Student: What is the target, and where does the binder sit?

Tutor: It is a phage ABA sandwich domain-containing protein from Paenibacillus. The site spans helices, strands and nearby loops. All structures and binding outcomes here are computed by a prediction model, not measured.

Student: The target sequence is: MRDVDMDRLVVVDVLQREEDMVAGEDFIGLKEPSGEIRVFKPSQSMDDAMEVAKYVHLFEDGYILHYIKGAFTQKWIWQISRVTEDGIQGFTSGDTPALAICMACLLKSGLKK

The starting 68-residue minibinder is: SEEEEIKKRIKKLAKKINKMLKSGNYSYSEIEKLINEIAELMEKVDFDPELRLEFKDGELYIKLFAPQ

How do they meet?

Tutor: The binder's second helix lies against target Met46, Asp47, Met50, Tyr67, Trp76, Trp78 and Pro97. Its first strand pairs with the target's through backbone hydrogen bonds, from binder Leu51 to Tyr67 and binder Leu53 to Leu65. Each trial modifies the incumbent, the best design so far.

Student: What happens with Ile35Ala and Ala39Glu, in the second helix?

Tutor: They are expected to reduce affinity sharply. In the incumbent, Ile35 touches target Met46, Trp78 and Pro97, and Ala39 touches Tyr67 and Trp78. The mutant has no reliable placement. Removing hydrophobic bulk or pushing a charge against aromatic rings could each be responsible.

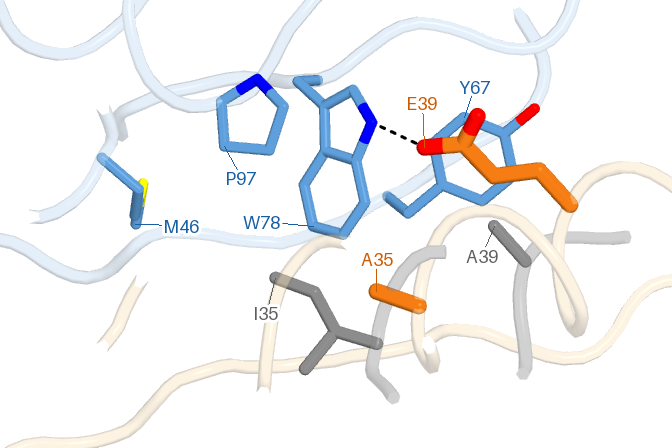
Ile35Ala and Ala39Glu near target Met46, Tyr67, Trp78 and Pro97, with old side chains gray, new ones orange and target residues blue. Dashes in these pictures mark polar contacts in a single prediction; the text goes by what most predictions agree on, which may be fewer bonds.

Student: And Ala39Trp with Glu43Tyr, a turn further along?

Tutor: A large drop in affinity is expected. Glu43 normally hydrogen-bonds to target Tyr67 and rests on Trp76. No convincing complex emerges, perhaps because the added rings crowd this aromatic surface.

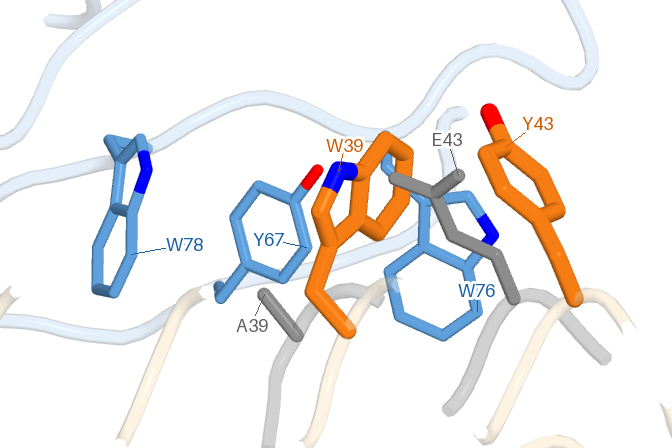
Ala39Trp and Glu43Tyr beside target Tyr67, Trp76 and Trp78.

Student: What about Glu43Trp with Glu54Gly, in the first strand?

Tutor: This pair is expected to reduce affinity. Trp43 keeps the contacts with target Tyr67 and Trp76, but Gly54 only grazes Ile64, where glutamate packs, and binder Leu53 loses target Phe59. Glycine may loosen the strand, though the tryptophan could also contribute.

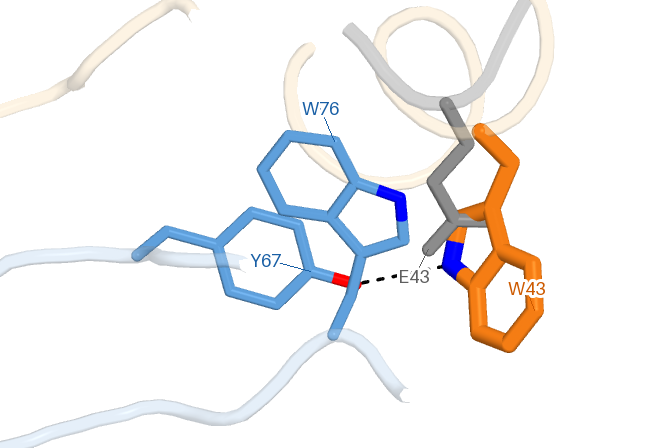
Glu43Trp with target Tyr67 and Trp76.

Student: Ser27Ala, in the loop before the second helix, with Glu54Gln?

Tutor: Predicted affinity is essentially unchanged, and the incumbent stays. Either residue at 27 just brushes target Asp47, and Gln54 meets Ile64 as glutamate does, so the charge at 54 seems dispensable.

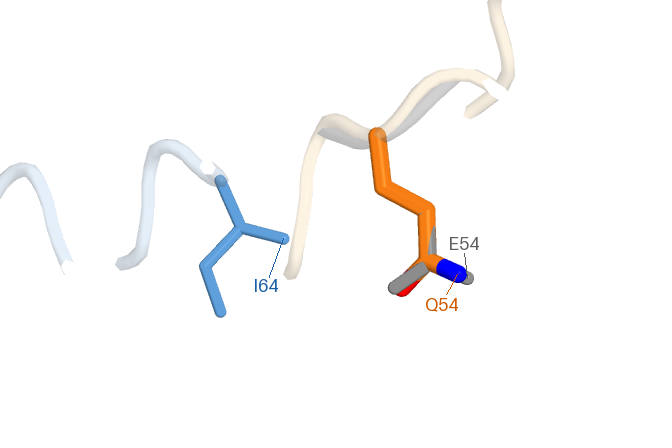
Glu54Gln next to target Ile64.

Student: How does Ser27Tyr with Ala39Trp fare?

Tutor: It is expected to reduce affinity greatly, and its placement is uncertain. Ser27 has little contact to lose, whereas Ala39 sits against target Tyr67 and Trp78. Crowding by Trp39 would explain both trials containing it, although neither tests it alone.

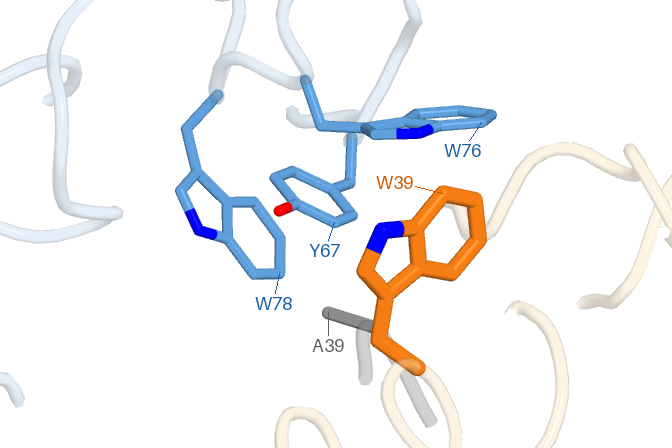
Ala39Trp among target Tyr67, Trp76 and Trp78.

Student: And Tyr28Val with Glu32Leu, early in the second helix?

Tutor: Expect much lower affinity. Tyr28 covers target Met46, Asp47 and Met50, and Glu32 leans on Met46. The mutant has no dependable binding mode. Valine probably cannot replace the ring's broad surface, but the leucine may matter too.

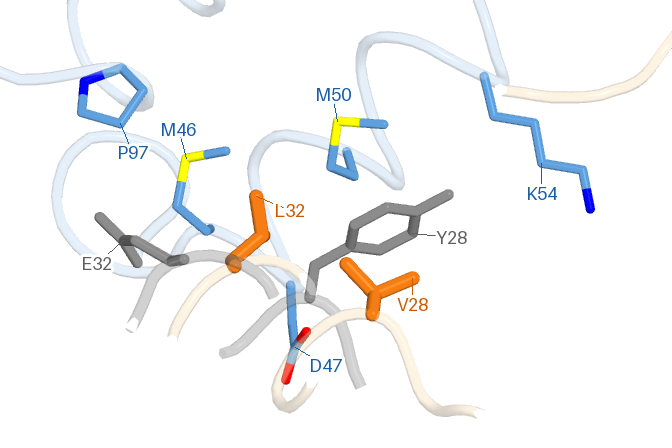
Tyr28Val and Glu32Leu near target Met46, Asp47, Met50, Lys54 and Pro97.

Student: Glu54Asn by itself?

Tutor: It is expected to leave affinity about level, so it is not kept. The shorter side chain hardly reaches target Ile64, suggesting that this contact contributes little.

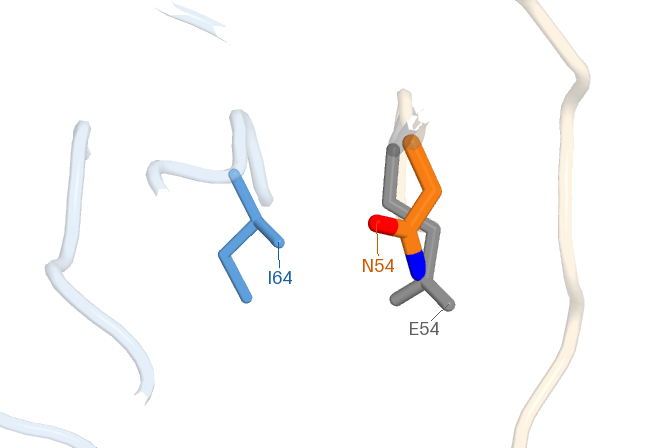
Glu54Asn beside target Ile64.

Student: What about Glu32Leu with Glu54Leu?

Tutor: Together they are expected to reduce affinity substantially. Leu32 reaches target Pro97 as well as Met46, and Leu54 retains Ile64. Binder Asp48 gains a salt bridge to target Lys69, while binder Leu53 loses Phe59. These contacts do not explain so large a loss. Since 54 tolerates some variation, suspicion falls on Leu32, without proof.

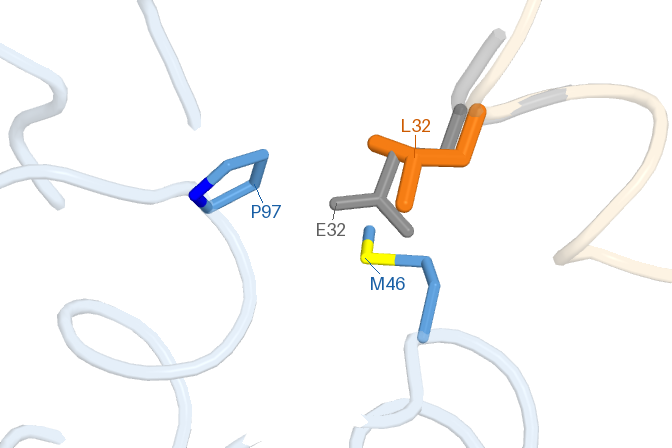
Glu32Leu with target Met46 and Pro97.

Student: Ile35Val in the helix, with Arg52Leu in the first strand?

Tutor: Affinity is expected to fall steeply. Val35 keeps target Trp78 but loses Met46 and Pro97, and residue 52 shifts from Ile64 to His66. Binder Leu53 and Leu60 both leave target Phe59. New polar links, from binder Tyr28 to target Lys54 and binder Asp46 to target Lys69, apparently cannot offset the lost hydrophobic packing.

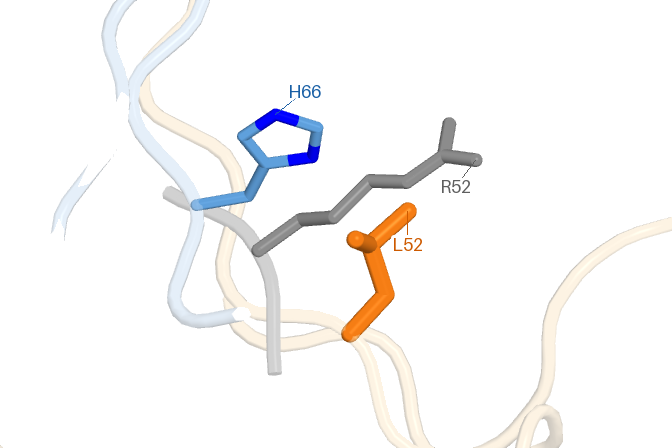
Arg52Leu by target His66, with the old binder laid onto the new pose.

Student: And Met42Ala in the helix, with Leu53Asn in the strand?

Tutor: They are expected to reduce affinity severely, with no trustworthy pose. Met42 ordinarily rests on target Tyr67 and Trp76, and Leu53 on Phe59 and Leu65. Shrinking one and making the other polar plausibly weakens both patches.

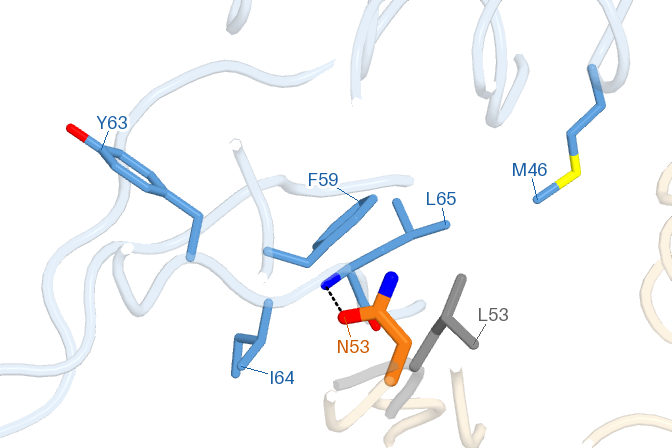
Leu53Asn near target Met46, Phe59, Tyr63, Ile64 and Leu65.

Student: What does Glu32Asp do?

Tutor: This mutation is expected to enhance affinity, and the design becomes the incumbent. Aspartate keeps the charge on a shorter side chain and still touches target Met46, while binder Leu53 loses Phe59. The contacts offer no clear reason for the gain.

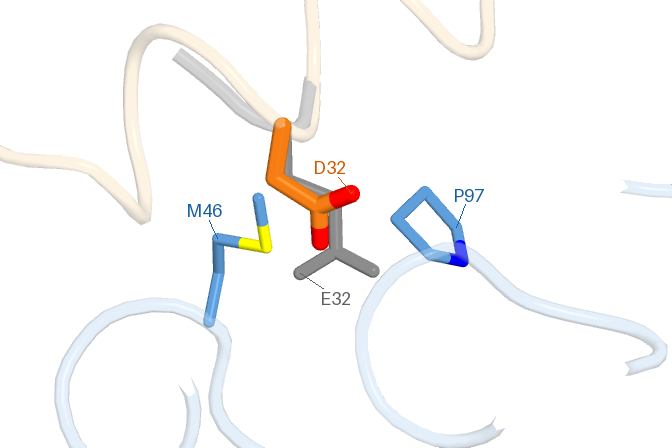
Glu32Asp near target Met46 and Pro97.

Student: Arg52Ile, with Leu60Tyr in the second strand?

Tutor: Higher affinity is expected, and both carry forward. In the Asp32 design, Arg52 has no persistent target contact, whereas Ile52 lies against Ile64 and His66. Leu60 touches target Met46, Met50 and Phe59; Tyr60 exchanges Met46 for Lys54. Binder Leu53 also regains Phe59. Isoleucine suits strands and tyrosine offers a broad face, so either could help.

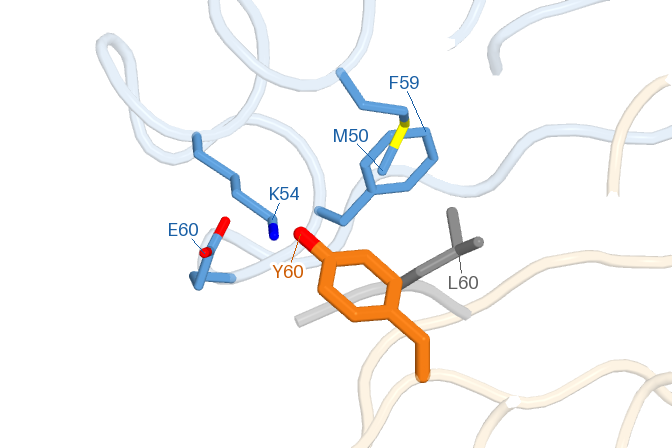
Leu60Tyr with target Met50, Lys54, Phe59 and Glu60, the old binder laid onto the new pose.

Student: Met42Leu, with Pro49Ala in the loop before the first strand?

Tutor: The pair is expected to reduce affinity. Leu42 holds target Trp76 but loses Tyr67, perhaps lacking methionine's reach. Ala49 skims Trp76, where proline has no lasting contact, and it may also make the loop floppier.

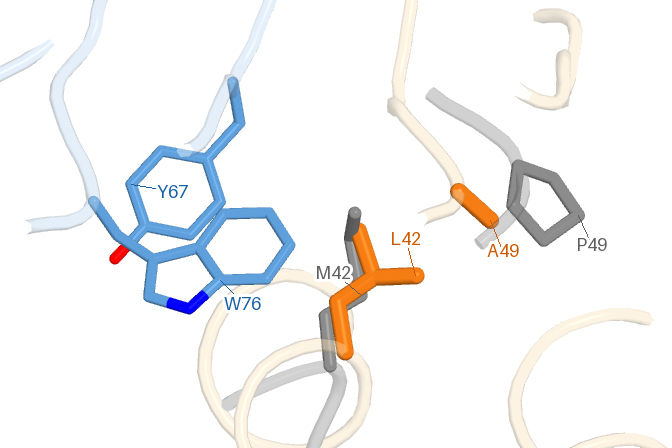
Met42Leu and Pro49Ala near target Tyr67 and Trp76.

Student: And Ala39Gln alone?

Tutor: It is expected to reduce affinity dramatically. Gln39 still touches target Tyr67 and Trp78, but binder Ile35 loses Pro97, Glu43 stops packing against Tyr67, and the incumbent's salt bridge from binder Asp46 to target Lys69 disappears. A larger side chain probably props the helix away, which also fits the glutamate and tryptophan trials.

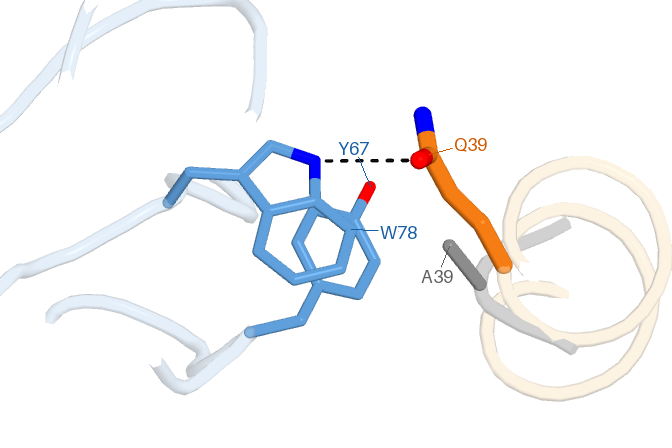
Ala39Gln against target Tyr67 and Trp78.

Student: What about Tyr28Phe with Glu54Tyr?

Tutor: These are expected to enhance affinity, giving a new incumbent. Phe28 keeps target Met46, Met50 and Asp47, including the backbone hydrogen bond to Asp47, but gives up the incumbent's packing and hydrogen bond with target Lys54. Binder Ile35 recovers contact with Met46. Tyr54, like glutamate in that design, scarcely touches Ile64. The helix may seat better, but neither mutation can be credited separately.

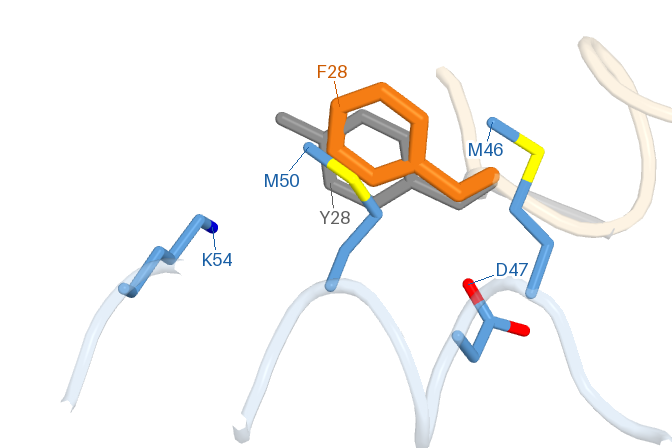
Tyr28Phe with target Met46, Asp47, Met50 and Lys54.

Student: And Asn36His, in the second helix?

Tutor: That is expected to reduce affinity. Asn36 only brushes target Trp78 and Pro97. His36 presses on Pro97, while binder Ile35 loses both Pro97 and Met46, so the ring seems to displace a more useful neighbor.

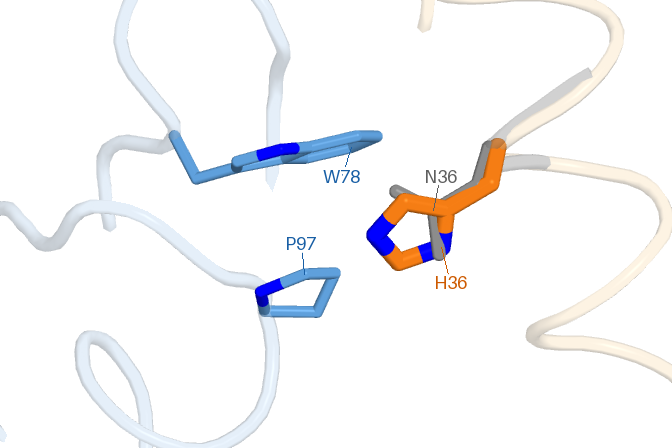
Asn36His near target Trp78 and Pro97.

Student: Which design is best overall?

Tutor: The one carrying Tyr28Phe, Glu32Asp, Arg52Ile, Glu54Tyr and Leu60Tyr. Its interface is confidently modelled, and its expected affinity is far above that of the start.

Its sequence is: SEEEEIKKRIKKLAKKINKMLKSGNYSFSEIDKLINEIAELMEKVDFDPELILYFKDGEYYIKLFAPQ

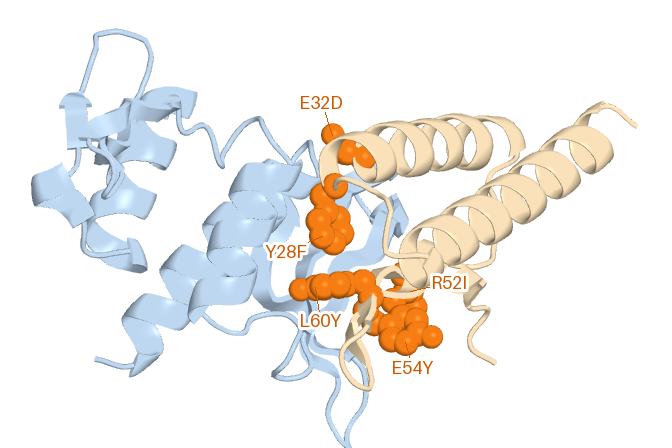
The final complex, with the target pale blue, the binder pale orange and side chains that differ from the start as orange spheres.

Student: So what does this target want from a binder?

Tutor: The predictions favor a close-fitting helix beside a paired strand. On the helix, they favor an aromatic ring at 28 over target Met46 and Met50, aspartate at 32, isoleucine at 35, a small alanine at 39, and methionine at 42 against target Tyr67 and Trp76. Hydrogen bonds from binder Ser29 to target Asp47 and binder Glu43 to Tyr67 persist in the best design.

On the strands, they favor keeping the backbone pairing of binder Leu51 and Leu53, with Ile52 against target Ile64 and His66, and Tyr60 against target Met50, Lys54 and Phe59. Binder position 54 accepts several side chains.

They argue against enlarging 39 or placing histidine at 36. Less certainly, because these mutations come in pairs, they also disfavor leucine at 32, glycine at 54, a polar residue at 53, and shortening 28, 35 or 42.